# A nanobody against a cupin domain-containing protein

The target was a cupin domain-containing protein from Candidatus Methanoperedens nitroreducens.

Target sequence: MIEMKDALQTAPTVYTLLMENDRVRVLDVRVKPGEKVAMHAHPDHVAYVLGGQRLKFTSKDGKSKEYELKAGQVLWIEAGPHSVENISKVEAHVIMVELKPLIRPEIL

Starting nanobody, numbered sequentially along the chain: QVQLQESGGGLVQAGGSLRLSCAASGSTRPFYYMGWYRQAPGKQREFVAISWGYYTDYAGSVKGRFTISRDNAKNTVYLQMNSLEPEDTAVYYCNVYYQGREYWGQGTQVTVSA

Backbone model:
């Protein structure tokens, strides 16, 4: 069975809760130089980059992609599991806005 | 292309149980958002339950009686329905949200007799 573990449970030193309501969960994300973060999942989210240089994301199937970070950058990232490694000498600092599913009591 | 196939519906007496299944295809990875809605004749389709990551949420009318679960290896979501009541009679639809779009199954009929 493939596990979809929560980020706060998996990496509480990397992810810090800033606020949460019925629509969003906002996390402060800090990944130290060389730090590796074990496989975990996020819902669909927006990432606002405050600082950093380069992160390597590895998905559940083992495929990796590197992203160059620039302050002020805004990204949409689809829900799913990944692991993260800071492959640079600069701390990555991101504000992450996770979107909760819109539950509609009735659909027209 | 995402495709959903519900199964497990049928006729059951009040107080009985049924287990619905929804097999999903069209992605090599498990879908993150999987859920159930239902529609009784003459009514709007209404929310029943959703599984998203390790979270679950339920409509108030089914909480404590229905349990959503999933098998990510099979990309399948289940709805265990216990203590069924006549007002649970409806077509039950599997629902997936993926890449900005909603996908629906064809539905499976659940009929609860008094």
């Amino acid at each position: 069975m493939i596990e979809m573990k929560d980020a706060l449970q998996t990496a509480p030193t990397v992810y810090t809760l800033l606020m949460e309501n019925d629509r969003v969960r906002v996390l402060d994300v800090r990944v130290k130089p060389g730090e590796k973060v074990a496989m975990h999942a996020h819902p669909d989210h927006v990432a606002y980059v405050l600082g950093g240089q380069r992160l390597k994301f590895t998905s559940k199937d083992g495929k990796s992609k590197e992203y160059e970070l620039k302050a002020g950058q805004v990204l949409w990232i689809e829900a799913g599991p990944h692991s993260v490694e800071n492959i640079s000498k600069v701390e990555a600092h991101v504000i992450m806005v996770e979107l909760k599913p819109l539950i509609r009591p009735e659909i027209l | 292309q995402v495709q959903l196939q519900e199964s497990g519906g049928g006729l059951v007496q009040a107080g009985g149980s049924l287990r619905l299944s929804c097999a999903a295809s069209g992605s090599t990875r498990p879908f993150y958002y999987m859920g159930w809605y239902r529609q009784a004749p003459g009514k709007q389709r209404e929310f029943v339950a959703i599984s998203w990551g390790y979270y679950t949420d339920y409509a108030g009318s089914v909480k404590g009686r229905f349990t959503i679960s999933r098998d990510n290896a099979k990309n399948t979501v289940y709805l265990q329905m216990n203590s069924l009541e006549p007002e649970d009679t409806a077509v039950y639809y599997c629902n997936v949200y993926y890449q900005g779009r909603e996908y629906w199954g064809q539905g499976t009929q659940v009929t609860v007799s008094a």

Every structure and every effect on binding described here was computed, not measured.

## CDR1 and CDR2 around the target's M4 and P43

We began with three changes: G to L at position 53 and Y to M at 54, both in CDR2, and Q to S at 99 in CDR3. Predicted binding improved, and this variant became the running best. Glycine had only grazed the target's M4, whereas leucine nestled against M4, H42 and P43, plausibly filling an empty, largely nonpolar space. Position 54 shifted from the target's D6 to M4 and K5, and S99 hydrogen-bonded to the target's E78, which glutamine had simply leaned on. We cannot credit any one change.

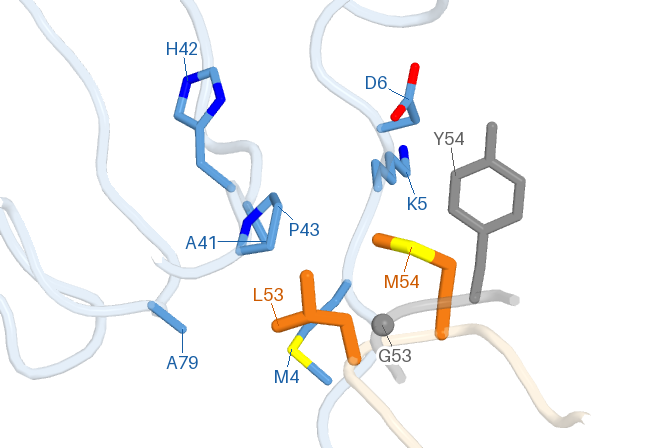
Y to M at 54 and G to L at 53 near the target's M4, K5, D6, H42 and P43, with old side chains gray, new ones orange and target residues blue. In every panel, a dashed line is a polar contact in that particular model; the description keeps to bonds found in a majority of the models.

Next, in CDR1, Y to F at position 32 with Y to R at 33 rendered the binder far less sticky in the model, which could no longer place it reliably. Y32 had lain against the target's M4, A79, G80 and P81. Y33 had rested on the target's D44, A79 and P101 and hydrogen-bonded to the D44 backbone. Arginine might seem a natural partner for an aspartate, but it probably substituted poorly for that flat ring.

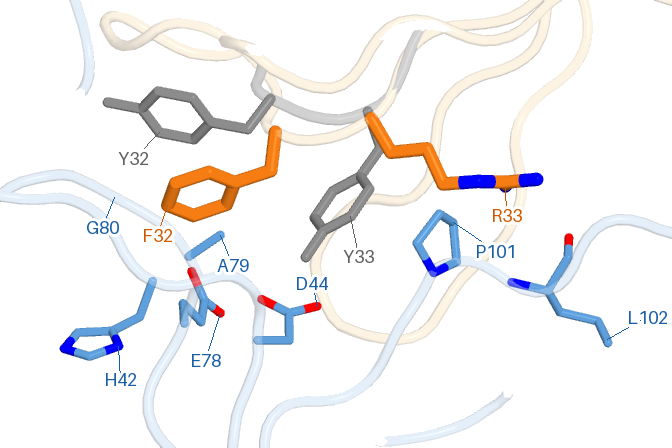
Y to F at 32 and Y to R at 33, laid onto the earlier pose near the target's D44, A79, G80 and P101.

The mutant with L to I at position 53 was expected to bind far less avidly than the running best. No trustworthy complex emerged. These side chains are isomers, so shape was the likely issue: isoleucine branches right beside the backbone, which may have suited neither the loop nor the space by the target's M4, H42 and P43.

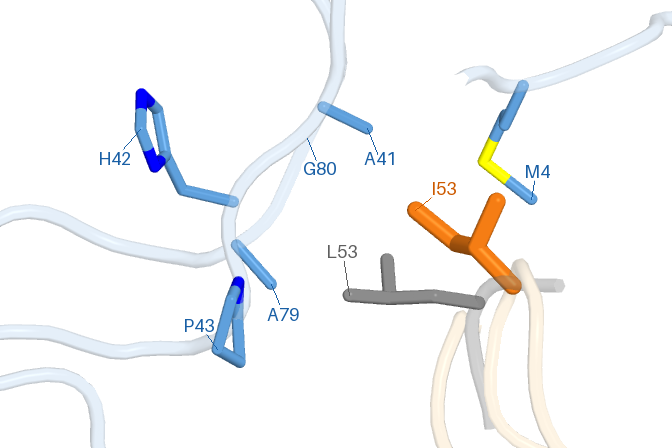
L to I at 53, laid onto the earlier pose near the target's M4, H42 and P43.

Adding L to M at position 53, D to Y at 57 in CDR2 and Y to G at 97 in CDR3 made predicted binding weaker. Methionine kept leucine's partners and also reached the target's A41. Position 57 still touched the target's I103, and 97 had no persistent partner before or after. Meanwhile, the binder's Y32 traded the target's M4, G80 and P81 for P43, D44 and a hydrogen bond to the L99 backbone. That rearrangement may have been costly, though its cause was unclear.

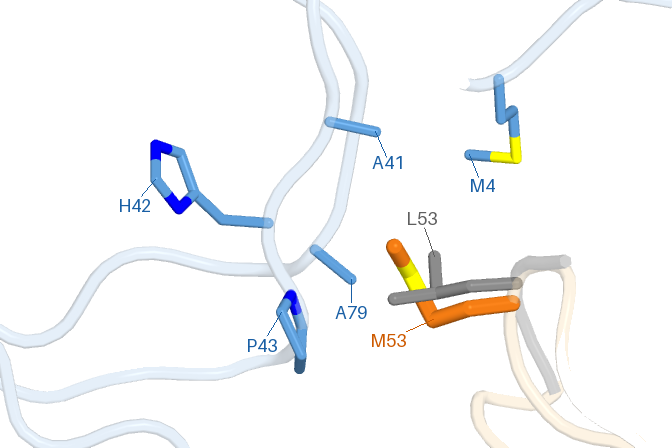
L to M at 53 beside the target's M4, A41, H42 and P43.

With Y to R at position 33 and I to F at 50 in CDR2, predicted binding suffered greatly. The binder's placement became uncertain. I50 had sat against the target's P101 and I103, where a phenyl ring might have been too bulky. But Y33 also leaned on P101, so either substitution could have been responsible.

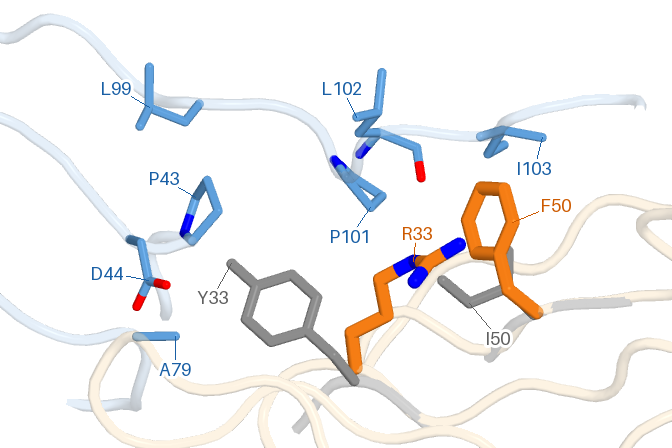
Y to R at 33 and I to F at 50, laid onto the earlier pose near the target's D44, P101 and I103.

Changing Y to L at position 32 and E to I at 102 in CDR3 left the binder much less sticky in the prediction. It had no dependable binding position. We had removed both the ring lying along the target's A79, G80 and P81 and the charge that formed a salt bridge with the target's R104. Either loss could have mattered.

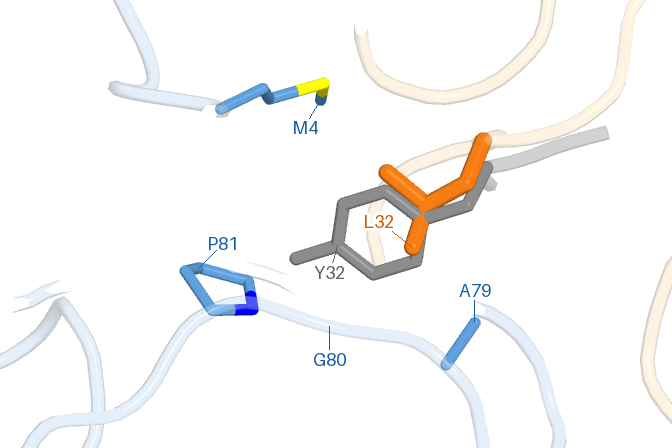
Y to L at 32 beside the target's M4, A79, G80 and P81.

The variant combining Y to H at position 33, M to L at 54 and Y to L at 55 was predicted to bind much less avidly than the running best. The model found no convincing arrangement. Histidine is shorter than tyrosine and may have fallen short of the target's D44 backbone, while leucine at 55 could not supply Y55's hydrogen bond to the target's D6. M54's contact with the target's M4 and K5 was also at stake.

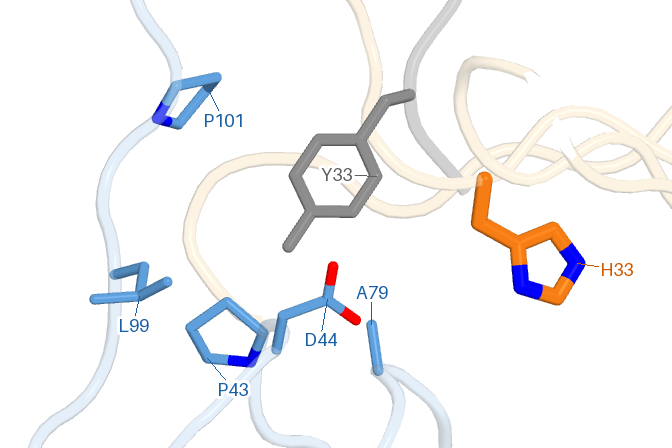
Y to H at 33 beside the target's P43, D44, A79 and P101.

Introducing Y to G at position 33 alone made computed binding far weaker. The binder again lacked a reliable placement, and here a single change was responsible. Glycine offered nothing to lay against the target's A79 and P101 and no hydroxyl for the D44 backbone, suggesting that this tyrosine anchored the interface.

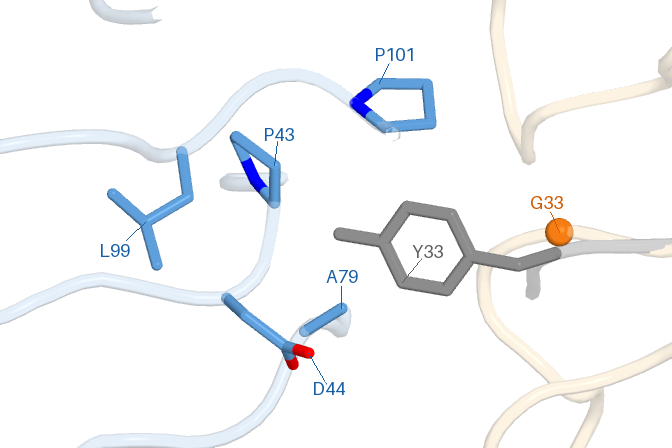
Y to G at 33, laid onto the earlier pose near the target's D44, A79 and P101.

As for Y to F at position 32 by itself, predicted binding suffered. Phenylalanine kept the same target neighbors, M4, A79, G80 and P81, but in the framework, the binder's R45 lost its packing against the target's I107, and F47 its packing against P105. The hydroxyl apparently mattered, although the local contacts did not show why.

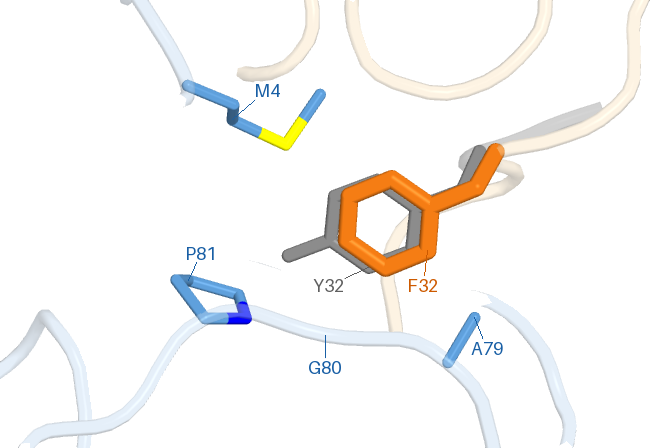
Y to F at 32 beside the target's M4, A79, G80 and P81.

## CDR1 and CDR3 near the target's W76 and E78

Swapping R to S at position 29 in CDR1 left the modelled binder about as sticky as before. Arginine's salt bridge with the target's E78 disappeared, serine found no lasting partner, and the binder's W52 lost touch with the target's P43. Perhaps the bridge was worth little because water competed for both charges. We kept the arginine.

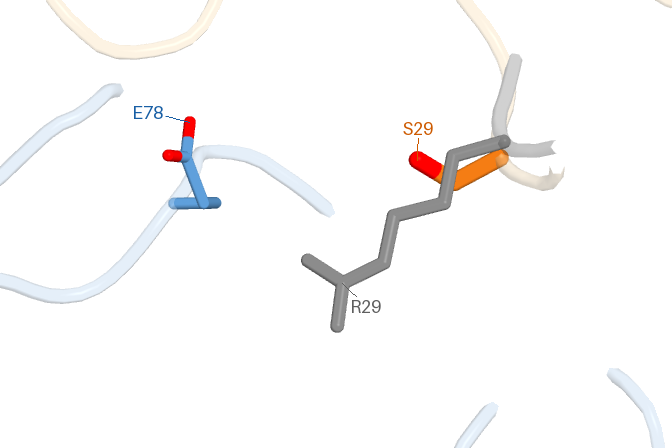
R to S at 29 near the target's E78.

The mutant with R to F at position 29 was expected to bind much as the running best did. Phenylalanine also gave up the bridge to the target's E78 without gaining a steady contact. With a small polar residue and a large aromatic one both tolerated, this position seemed to contribute little, and R29 stayed.

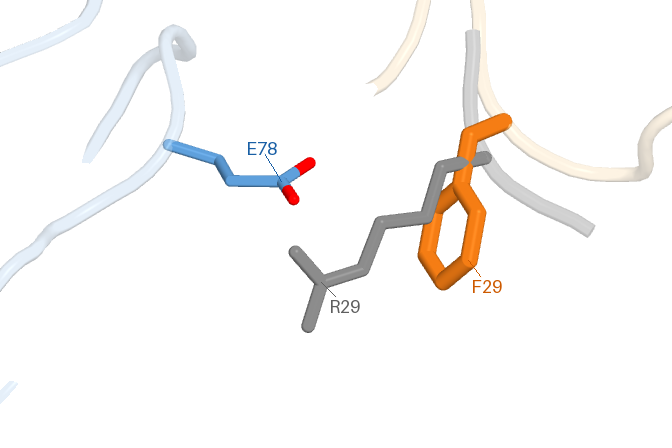
R to F at 29 near the target's E78.

Adding T to S at position 28 in CDR1 and G to T at 100 in CDR3 made predicted binding tighter, giving us a new running best. Position 28 had no consistent target contact either way. Glycine at 100 had none either, but threonine settled against the target's W76, and the binder's Y97 gained a hydrogen bond to the target's R104. A small side chain meeting that broad aromatic surface was a plausible explanation, though neither change was tested alone.

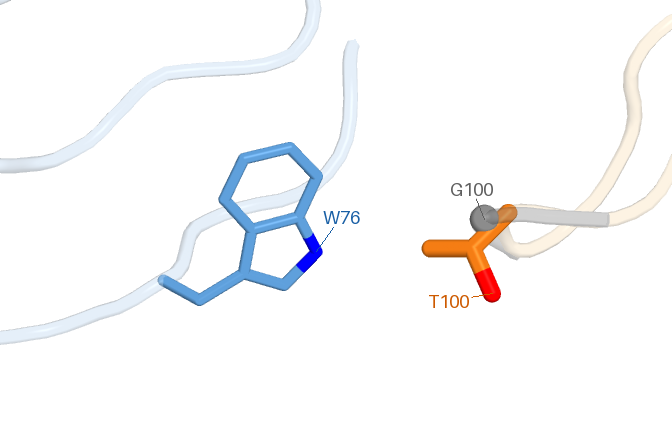
G to T at 100 beside the target's W76.

## Around the target's P101, D44 and N-terminus

When we changed I to L at position 50, predicted binding improved, and leucine joined the running best. It touched the same target residues, P101 and I103, while the binder's Y97 actually lost its hydrogen bond to the target's R104. So the contacts alone did not explain the gain. Leucine may simply have fitted this nonpolar surface more comfortably.

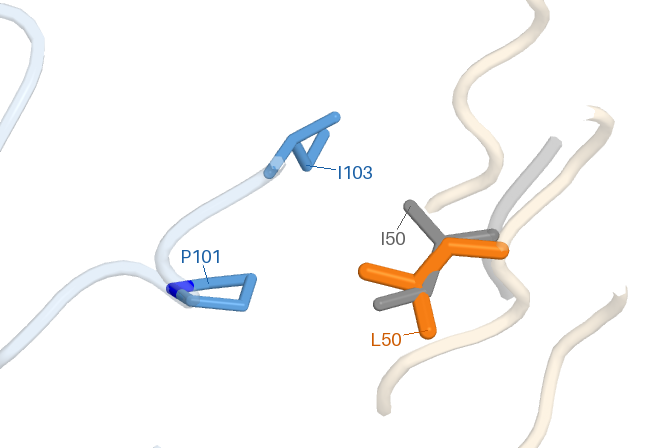
I to L at 50 beside the target's P101 and I103.

Changing Y to K at position 33 rendered the binder far less sticky in the model. No credible complex remained. A positive charge near the target's D44 evidently could not replace a ring that covered A79 and P101 while presenting a hydroxyl to the D44 backbone.

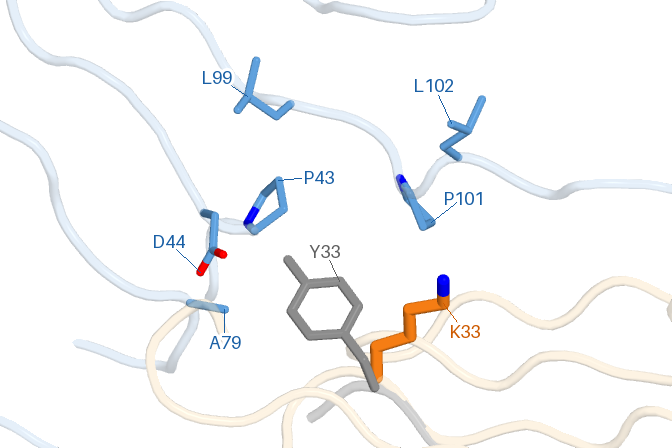
Y to K at 33, laid onto the earlier pose near the target's D44, A79 and P101.

The variant with M to D at position 54 and E to D at 102 was expected to bind far less avidly than the running best. D54 gave up contact with the target's M4 and K5 and put a negative charge near its D6, probably causing repulsion. The shorter acid at 102 touched the target's I107 instead of bridging to R104. The framework's Y37 and Q44 also lost contact with the target's I107 and L108, respectively. We could not separate the two changes' effects.

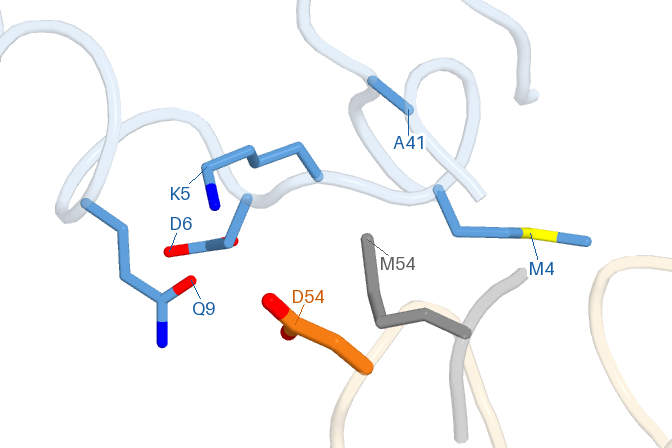
M to D at 54 near the target's M4, K5 and D6.

Putting in Y to S at position 97 made computed binding much weaker. Tyrosine had only brushed the target's D44, serine held no contact, and the binder's Q44 slipped away from the target's L108. Those modest losses hardly explained the result. The ring may have supported the conformation of CDR3.

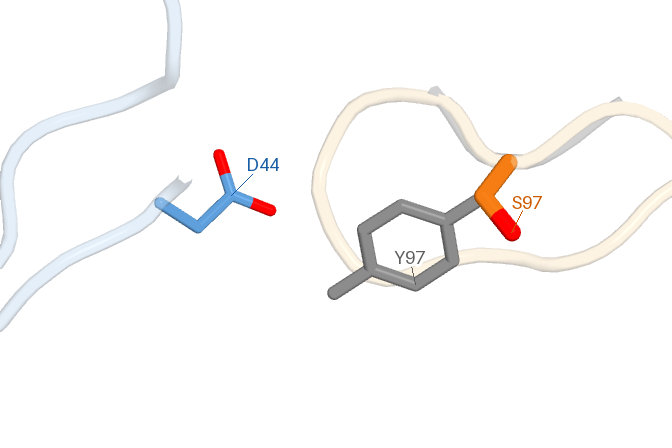
Y to S at 97 near the target's D44.

With Y to D at position 33, M to R at 54 and S to K at 99, predicted binding suffered severely. The model could not settle on a placement. R54 and K99 might have complemented the target's D6 and E78, but D33 removed the anchoring ring and brought an acid toward the target's D44. Given the other substitutions at 33, that change could have been enough.

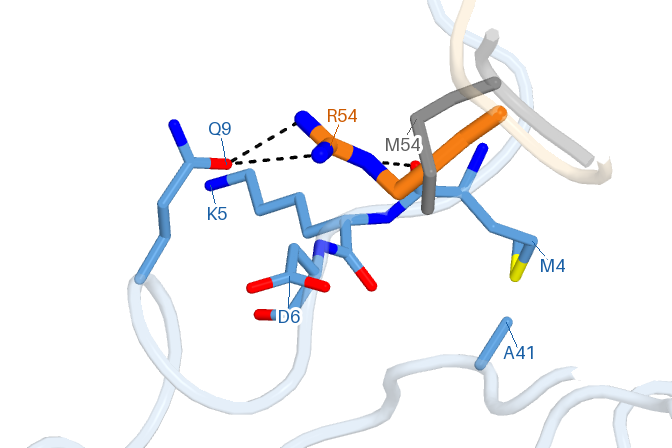
M to R at 54 near the target's M4, K5 and D6.

Together, L to F at position 53, D to L at 57 and E to P at 102 made the binder much less sticky in the prediction. Phenylalanine added the target's A41 to leucine's partners, but L57 only skimmed the target's I103, and proline lost the salt bridge to its R104. The binder's Y32, Y33 and Q44 also lost the target's P81, A79 and L108, respectively. The larger ring may have crowded CDR1, or proline may have distorted CDR3.

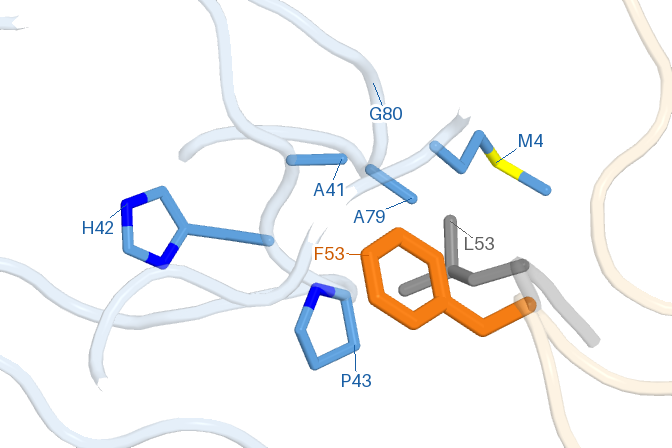
L to F at 53 beside the target's M4, A41, H42 and P43.

## The whole interface

The best design carried S28, L50, L53, M54, S99 and T100. It was predicted to bind far better than the starting nanobody, with a confidently modelled interface.

Final sequence: QVQLQESGGGLVQAGGSLRLSCAASGSSRPFYYMGWYRQAPGKQREFVALSWLMYTDYAGSVKGRFTISRDNAKNTVYLQMNSLEPEDTAVYYCNVYYSTREYWGQGTQVTVSA

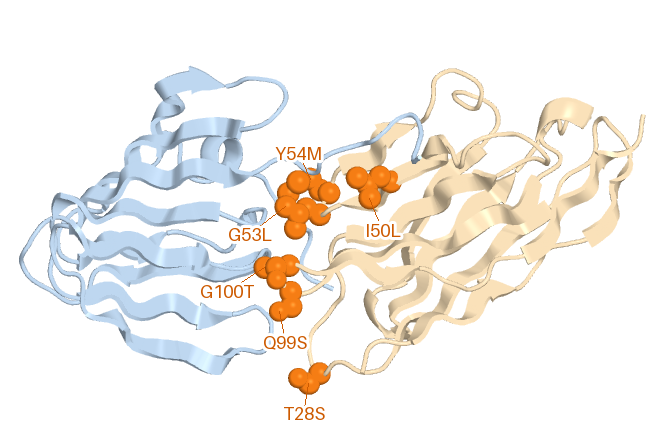
The final complex, with the target pale blue, the binder pale orange and side chains that differ from the start shown as orange spheres.

So what did this target want? The predictions favored tyrosine at binder position 33, against the target's D44, A79 and P101, and at 32, along A79 to P81. They preferred leucine to isoleucine both at 53, by the target's M4, H42 and P43, and at 50, by P101 and I103. Tyrosine at 97 mattered despite little direct contact.

With less certainty, since these were only changed in combination, they favored methionine at 54, a small polar residue at 99, threonine at 100 against the target's W76, and hydrogen-bonding Y55 and charged E102 facing the target's D6 and R104. The binder's W52 and the framework's Y37, Q44, R45, F47 and W104 lined the target's C-terminal stretch, with R45 and F47 making backbone hydrogen bonds, but none was varied.

The predictions argued against replacing Y32, Y33 or Y97, against isoleucine at 53, and, more tentatively, against bulk at 53 or an acid at 54. They favored well-fitted side chains over simply adding contacts, and were largely indifferent to the salt bridge from position 29.